# Fitting a nanobody to an archaeal DUF4350 protein

Our target was a DUF4350 domain-containing protein from Archaeoglobi, and the sequence we used may be a single domain of it. The site was a patch of loops, rich in aromatic side chains, with some aliphatic and acidic ones among them. Every structure and every effect on binding that you will meet here was computed, and nothing was measured.

Here is the target: MRVGWDATHGEFIADDYYYFSKLRNFVDAEIDCVYSFYKLEDYDVIVFNYPEVRFKLREISRIKSWLRKGKTVVFASYYNNLDNVTEIINSVLKKLGVEVRISSDVIVDEEKNDGDRMHPLAKYGDRVVVMPCSSSVVGGEAFVEGFSSAECNNGSKCFAAYEEFGKGKVIVLGTCVFWDNYSIEKYDNRVLANDILSGKI

And here is the starting nanobody: QVQLQESGGGLVQAGGSLRLSCAASGTTSNIFFMGWYRQAPGKERELVAGITRRGSAFYADSVKSRFTISRDNAKNTVYLQMNSLKPEDTAVYYCAADSTMVERYDYWGQGTQVTVSS

The predicted pose of the binder on its target:
Amino acid sequence: MRVGWDATHGEFIADDYYYFSKLRNFVDAEIDCVYSFYKLEDYDVIVFNYPEVRFKLREISRIKSWLRKGKTVVFASYYNNLDNVTEIINSVLKKLGVEVRISSDVIVDEEKNDGDRMHPLAKYGDRVVVMPCSSSVVGGEAFVEGFSSAECNNGSKCFAAYEEFGKGKVIVLGTCVFWDNYSIEKYDNRVLANDILSGKI
Amino acid sequence: QVQLQESGGGLVQAGGSLRLSCAASGTTSNIFFMGWYRQAPGKERELVAGITRRGSAFYADSVKSRFTISRDNAKNTVYLQMNSLKPEDTAVYYCAADSTMVERYDYWGQGTQVTVSS
Repeated sequence: MRVGWDATHGEFIADDYYYFSKLRNFVDAEIDCVYSFYKLEDYDVIVFNYPEVRFKLREISRIKSWLRKGKTVVFASYYNNLDNVTEIINSVLKKLGVEVRISSDVIVDEEKNDGDRMHPLAKYGDRVVVMPCSSSVVGGEAFVEGFSSAECNNGSKCFAAYEEFGKGKVIVLGTCVFWDNYSIEKYDNRVLANDILSGKI
Repeated sequence: QVQLQESGGGLVQAGGSLRLSCAASGTTSNIFFMGWYRQAPGKERELVAGITRRGSAFYADSVKSRFTISRDNAKNTVYLQMNSLKPEDTAVYYCAADSTMVERYDYWGQGTQVTVSS
């Protein structure tokens, strides 16, 4: 399994020493940072981690083609549409014709958290993860969900969902920091990250 | 290993303006949030304004429309333009920086006094 980590839309990259450099130590997949958009087609899983630059229409067309060929495409966002990341991802999702969206909000939990209400614990199957600073995800097939004590203004307690597109799938994450250097070793976050990047979702 | 140095505080009459500056030095390339907190005597430290490295700004309701935060990444400096100052804005203003993206605000300046007289 080869992961193409996009570096062409202002993203945080997997080689970022300070924020994301630990992730590759905890996953089975080979992660490459990709500095030419069309080279992403050489990869099985394609990651857009915190995209701050709008996608061109021809890039979105290419993503559609990759999905039809059975690739997995991952979008990781952040809370409250900071740096316009949520709007940028939603614009791509809309043009892809999928229903899954990210809300411009934050899921909090006063009871089940990692020392801060903005760092809710969440369920991934029988496992527990922490999903800090996350928008809610609406639509698609949820695979990371909050505990009953989680709260969000729109009522969604979904931190992550996928939606099938042709032979492939789109994975949408309400936060990019669950697999950052701060969070990756907490709870079962490394299992969730490995499953996403291994195409097991 | 980030050091924060505030400047621009002082005494100003109500309705006046001040501009605070905060210069960051050290390993500053990975600062994600910079912002301002304030603390009046006998009160808890409260958020005033924050800004991401790309310029996404957020404000406390009490200062919205009167204060503007901005950031010069080339100088590693954040600014707080404070207009229409009220006596209630009197406080020590602290610069803060967060390198974690989980809003822990790892680094703090020493503070600068702002006094608004009636």

Let's get our bearings, numbering each chain sequentially rather than by an antibody scheme. In the starting model, the binder's CDR1 lay against the target's Phe12, Tyr18, Tyr19, Tyr50, Tyr78 and Leu82. CDR2 met the acidic Glu52 and Asp83, while CDR3 stretched from Tyr18 across to His119 and Tyr182.

In each round, a script mutated the parent sequence, meaning the best design so far, and the result was compared with that parent. The mutated residues always belonged to the binder, and the partners I name for them belonged to the target.

## 1. Ser56→Thr and Thr100→Lys

We began with Ser56→Thr in CDR2 and Thr100→Lys in CDR3, a pair predicted to be severely damaging. Ser56 had rested on Asp83 and hydrogen-bonded to its backbone, while Thr100 had only grazed Tyr19. The mutant could not be placed reliably on the target, so we had no new contacts to inspect. Either the added methyl or the long, charged lysine could have been responsible. The parent sequence stayed as it was.

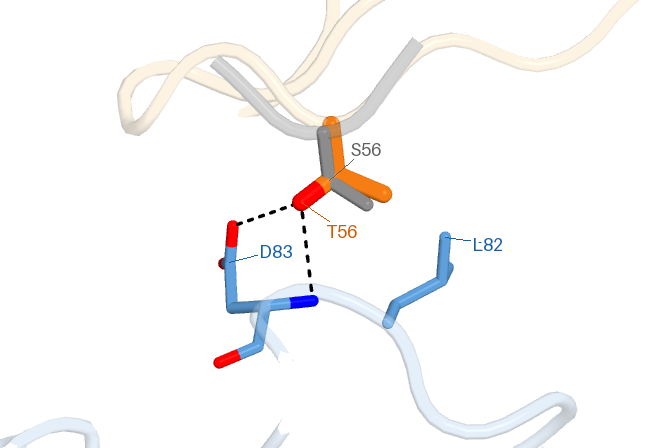
Ser56→Thr beside the target's Leu82 and Asp83, with the old side chain in gray, the new one in orange and target residues in blue. Here and below, any dashes link polar atoms that lie close in one sampled model; the text goes by what most predictions agree on, which may be fewer bonds.

## 2. Phe33→Tyr

Phe33→Tyr, in CDR1, was predicted to be damaging. The phenylalanine had leaned on Tyr78 and Leu82, and with tyrosine there was no trustworthy model of the complex. Tyrosine adds only a hydroxyl, but that group needs room and a polar partner, which this greasy spot may not have offered. We kept phenylalanine.

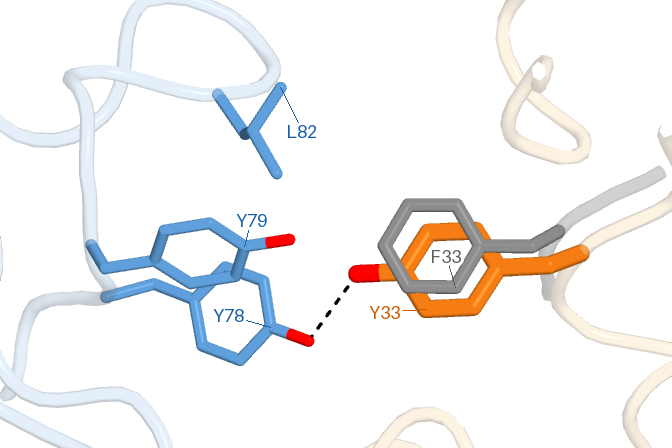
Phe33→Tyr with the target's Tyr78, Tyr79 and Leu82.

## 3. Phe58→Leu

Next came Phe58→Leu in CDR2, and the prediction was that it would be advantageous. The ring had hardly reached Leu82, whereas leucine settled against both Leu82 and Tyr79. The binder's nearby Ser56 also gained contact with Leu82. So a smaller residue touched more of the target, perhaps because its branched shape fitted where a flat ring could not. This became the parent sequence.

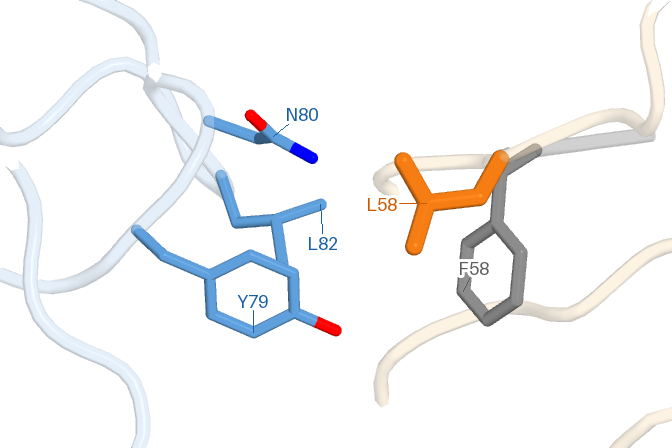
Phe58→Leu with the target's Tyr79, Asn80 and Leu82.

## 4. Asn30→Gly

Back in CDR1, Asn30→Gly came out as damaging in the prediction. Asparagine had lain against Tyr18 and made a backbone hydrogen bond to Tyr19. Glycine kept the bond but lost the packing, and the binder's Ser29 took up contact with Tyr18. Farther away, Ser56 lost Leu82, Leu58 lost Tyr79, and Met101 lost Val177. Removing the side chain may have loosened the loop and shifted the whole binder, and the mutation was dropped.

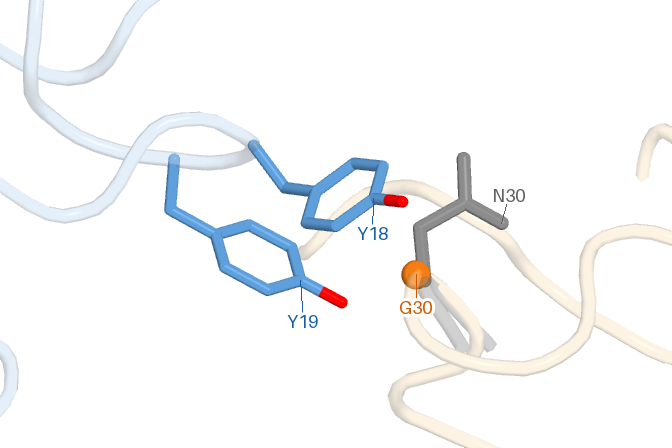
Asn30→Gly with the target's Tyr18 and Tyr19.

## 5. Ser99→Ile

Ser99→Ile, in CDR3, was predicted to be damaging. In this parent, the serine only brushed Tyr19. Isoleucine made a backbone hydrogen bond to that residue, but the binder's Met101 came away from Val177. A bulkier, wholly nonpolar side chain may have nudged the loop out of position. Serine remained.

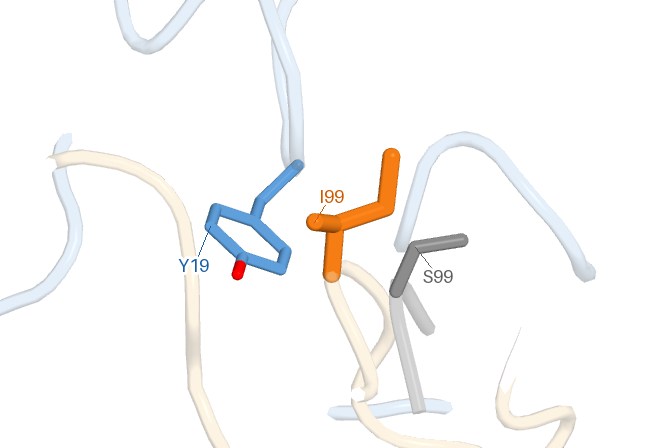
Ser99→Ile with the target's Tyr19.

## 6. Arg53→Phe and Thr100→Ile

Arg53→Phe in CDR2, together with Thr100→Ile in CDR3, was expected to be highly damaging. Both original residues had made only glancing contact with Tyr19, and the mutant had no dependable binding pose. Both mutations replaced a polar side chain with a hydrophobic one, but the old contacts did not explain the loss, and we could not single out either change. Neither was kept.

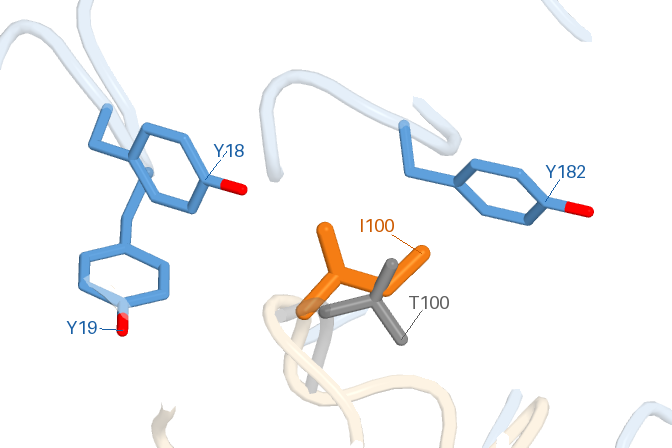
Thr100→Ile with the target's Tyr18, Tyr19 and Tyr182.

## 7. Phe33→Ile and Ser99→Thr

For Phe33→Ile in CDR1 with Ser99→Thr in CDR3, the predicted effect was advantageous. By now Phe33 had no persistent contact with the target, and isoleucine just reached Leu82. Where Ser99 had skimmed Tyr19, threonine hydrogen-bonded to Tyr18, packed against it, and made a backbone hydrogen bond to Tyr19. Elsewhere, the binder's Glu103 gained Cys133 and Met101 lost Phe20.

Compare that with isoleucine at position 99. Threonine is also branched, but it is smaller and keeps a hydroxyl, which plausibly suited Tyr18. Still, the mutations arrived together, so neither could take the credit alone. Both entered the parent sequence.

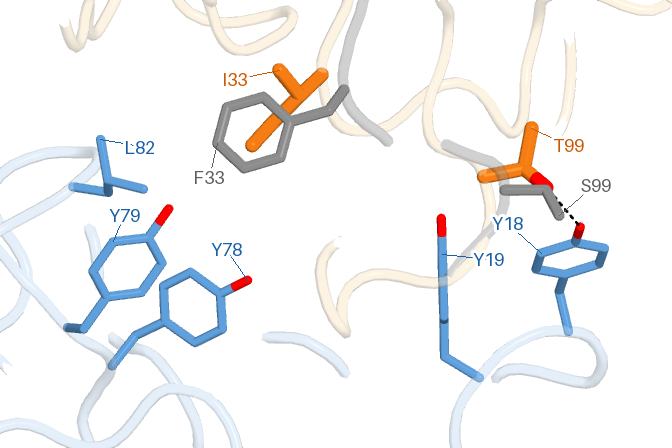
Ser99→Thr and Phe33→Ile with the target's Tyr18, Tyr19, Tyr78, Tyr79 and Leu82.

## 8. Thr52→Tyr

Thr52→Tyr, in CDR2, was predicted to be very damaging. Threonine had sat against Asp83 and hydrogen-bonded to it, and the tyrosine variant yielded no convincing pose. Both residues carry a hydroxyl, but tyrosine holds it at the far end of a large ring, probably too much for such close quarters. Threonine stayed.

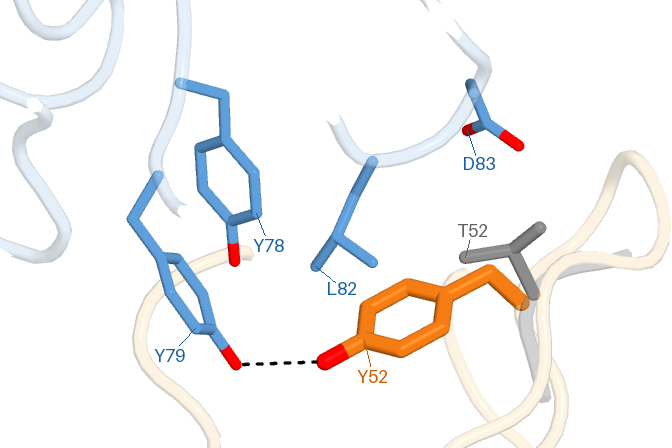
Thr52→Tyr with the target's Tyr78, Tyr79, Leu82 and Asp83.

## 9. Glu103→Ala

In CDR3, Glu103→Ala was predicted to be advantageous. Glutamate had hydrogen-bonded to Tyr79 and packed against Tyr79 and Cys133. Alanine gave all of that up and touched Met118 instead. How could losing a hydrogen bond help? Taking a charged group out of water is costly, and the bond may not have repaid that cost, whereas a methyl group sits easily beside methionine. Alanine was carried forward into the parent sequence.

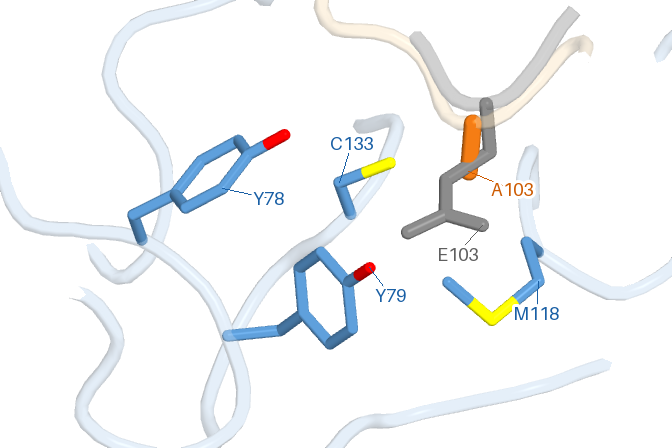
Glu103→Ala with the target's Tyr78, Tyr79, Met118 and Cys133.

## 10. Asn30→Arg

Asn30→Arg, in CDR1, was predicted to be tolerated, with no real gain or loss. Arginine still lay against Tyr18, although the backbone hydrogen bond to Tyr19 disappeared, as did Thr99's packing on Tyr18. Recall that glycine had kept the bond, lost the packing and fared worse. Together, these results suggested that having a side chain against Tyr18 mattered more than the bond. With nothing gained, we kept asparagine.

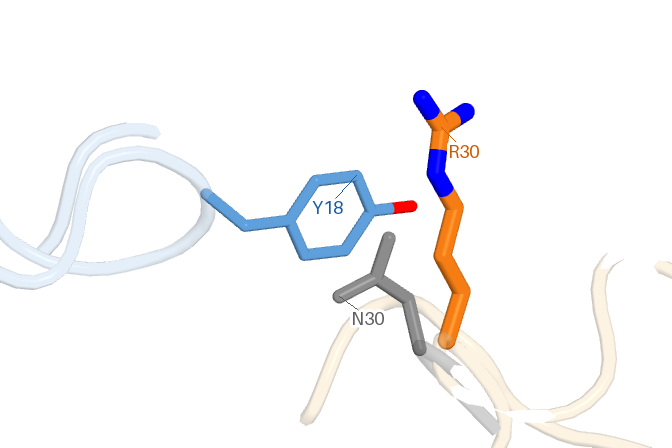
Asn30→Arg with the target's Tyr18.

## 11. Thr28→Ile

The prediction for Thr28→Ile, also in CDR1, was that it would be damaging. Neither residue made lasting contact with the target. The binder's Met101 traded Val177 for Phe20, but the contacts did not reveal how a change at position 28 would cause that. The parent sequence was unchanged.

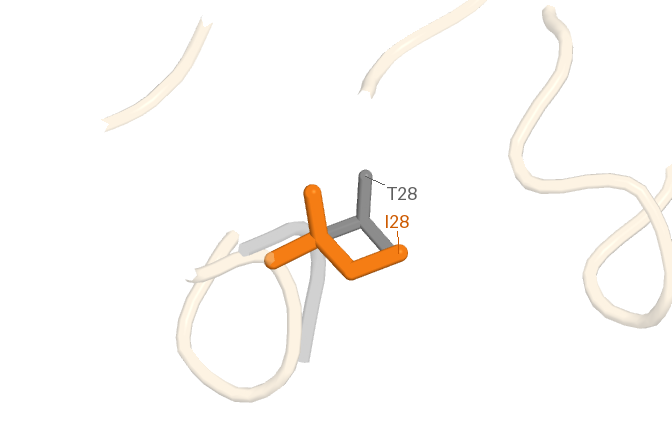
Thr28→Ile, with no target residue near enough to be drawn.

## 12. Ser56→Asn

We returned to CDR2 with Ser56→Asn, which was predicted to be strongly damaging. Serine had nestled against Leu82 and Asp83, hydrogen-bonding to the backbone of Asp83. Asparagine kept only the packing on Asp83. In addition, the binder's Thr52 lost Leu82, and Met101 lost Tyr78. The larger amide apparently could not reproduce the close fit of a short hydroxyl, so serine was retained.

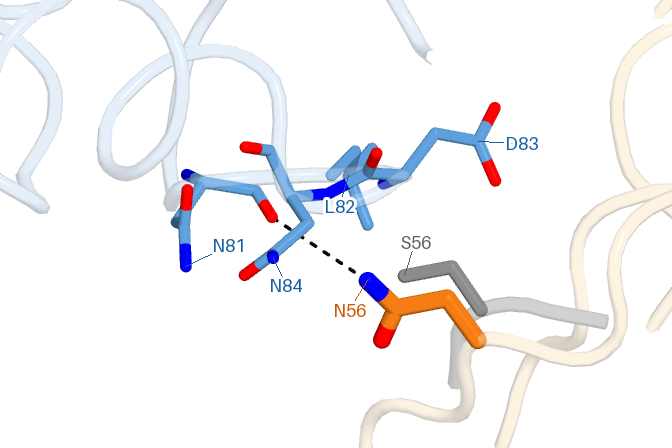
Ser56→Asn with the target's Asn81, Leu82, Asp83 and Asn84.

## 13. Ser56→Lys

At the same position, Ser56→Lys was computed to be severely damaging. Lysine preserved the packing on Leu82 and Asp83 and found a hydrogen bond to Asn84. The binder's Thr99 added a backbone hydrogen bond to Tyr18, and Met101 reached Phe20. Yet lysine, like asparagine, lost serine's bond to the Asp83 backbone. That shared loss suggested that the short-range bond was worth more than the new contacts. Again we kept serine.

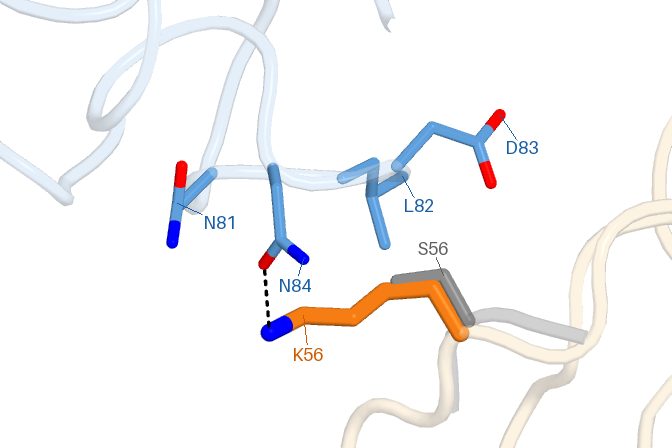
Ser56→Lys with the target's Asn81, Leu82, Asp83 and Asn84.

## 14. Leu58→Ile and Ala103→Pro

Combining Leu58→Ile in CDR2 with Ala103→Pro in CDR3 was predicted to be highly damaging. Isoleucine touched Leu82, as leucine had, while proline met Cys133 in place of Met118. The binder's Met101 gained Phe20 and Cys176, but Thr99 lost its packing on Tyr18 and its hydrogen bonds to Tyr18 and Tyr19. Proline restricts the backbone and may have reshaped CDR3, though we could not rule out a contribution from isoleucine. Both were discarded.

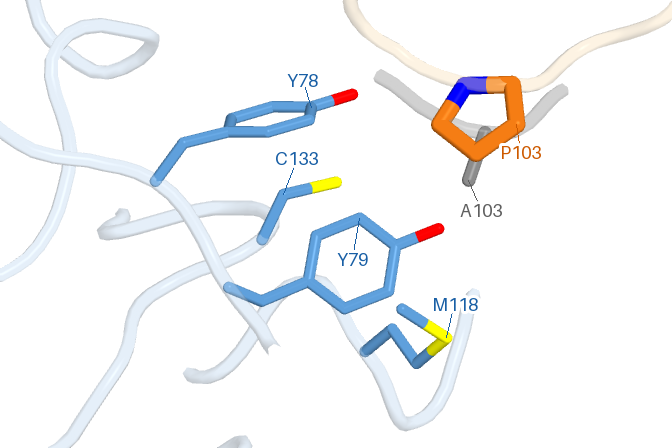
Ala103→Pro with the target's Tyr78, Tyr79, Met118 and Cys133.

## 15. Arg53→Lys

Arg53→Lys, in CDR2, was expected to be tolerated, leaving the design about level with its parent. Arginine had rested on Phe12, lysine found no stable partner, and the binder's Thr52 lost Leu82. Those contacts therefore seemed dispensable, at least when a long, positive side chain remained here. Arginine stayed in the parent sequence.

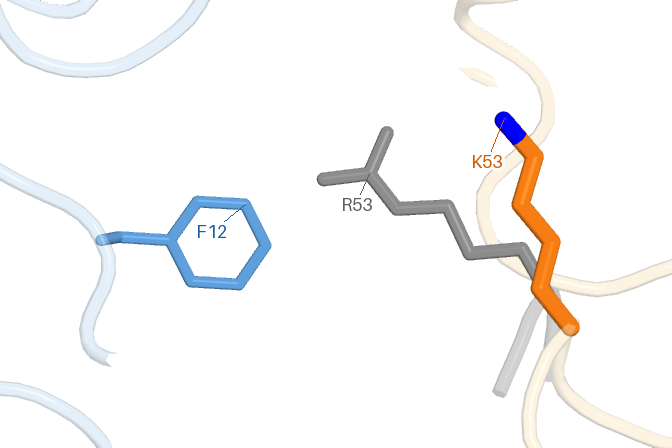
Arg53→Lys with the target's Phe12.

## 16. Phe32→Leu

Phe32→Leu, in CDR1, was predicted to be damaging. The ring had sat among Phe12, Tyr50 and Tyr78. Leucine held on to Phe12 and touched Tyr19, but lost the other tyrosines. The binder's Val102 also lost Val177, while Met101 gained Phe20. The same swap had helped at position 58, but this aromatic cluster seemed to need the full ring. Phenylalanine was kept.

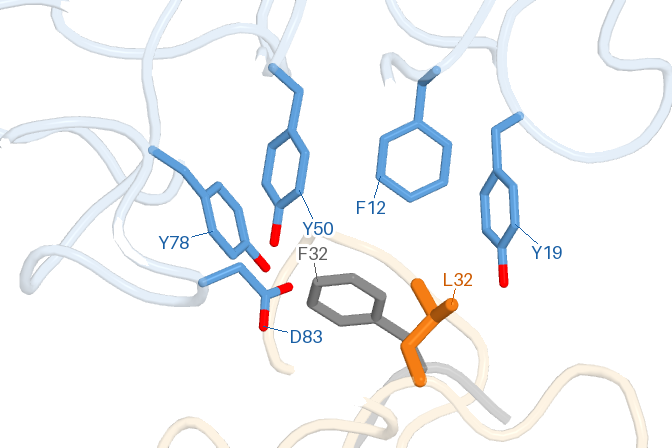
Phe32→Leu with the target's Phe12, Tyr19, Tyr50, Tyr78 and Asp83.

## What this target wanted from a binder

The best design overall came from round 9 and carried Phe33→Ile, Phe58→Leu, Ser99→Thr and Glu103→Ala. It was predicted to be far better than the starting nanobody, and its interface was modelled with confidence.

Here is its sequence: QVQLQESGGGLVQAGGSLRLSCAASGTTSNIFIMGWYRQAPGKERELVAGITRRGSALYADSVKSRFTISRDNAKNTVYLQMNSLKPEDTAVYYCAADTTMVARYDYWGQGTQVTVSS

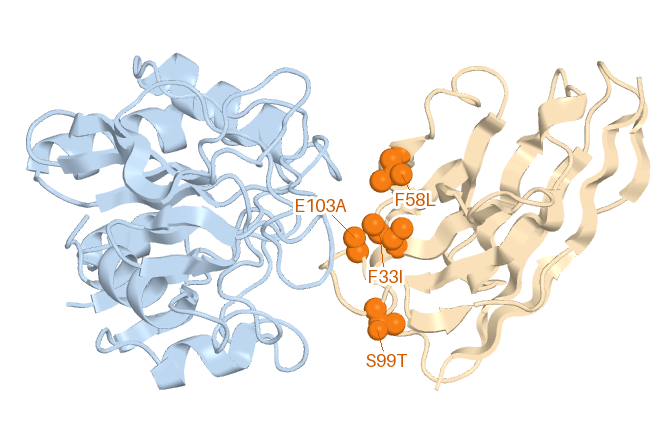
The whole final complex, with the target in pale blue, the binder in pale orange and the side chains that differ from the start as orange spheres.

So what should you take away? The predictions favored an aromatic ring at binder position 32, against the target's Phe12, Tyr50 and Tyr78. The binder's Met101 shared that cluster, Val102 and Arg104 lay against His119 and Tyr182, and Arg54 formed a salt bridge with Glu52. Those residues were never mutated, so their importance was inferred from contacts alone.

Around the target's Leu82 and Asp83, the predictions favored short hydroxyl side chains, Thr52 and Ser56, with leucine at 58. Beside Tyr18, they favored a side chain at 30, either asparagine or arginine, and threonine at 99, tested only together with isoleucine at 33. Near Met118, small, uncharged alanine was preferred to glutamate at 103.

The predictions argued against extra bulk at 52 and 56, glycine at 30, leucine at 32, tyrosine at 33, and isoleucine at 28 or 99. Proline at 103 and replacements of Thr100 remained suspect, having appeared only in damaging pairs. Above all, the models favored side chains sized to their spot, with short polar groups at the target's Asp83 and a full ring among its aromatics.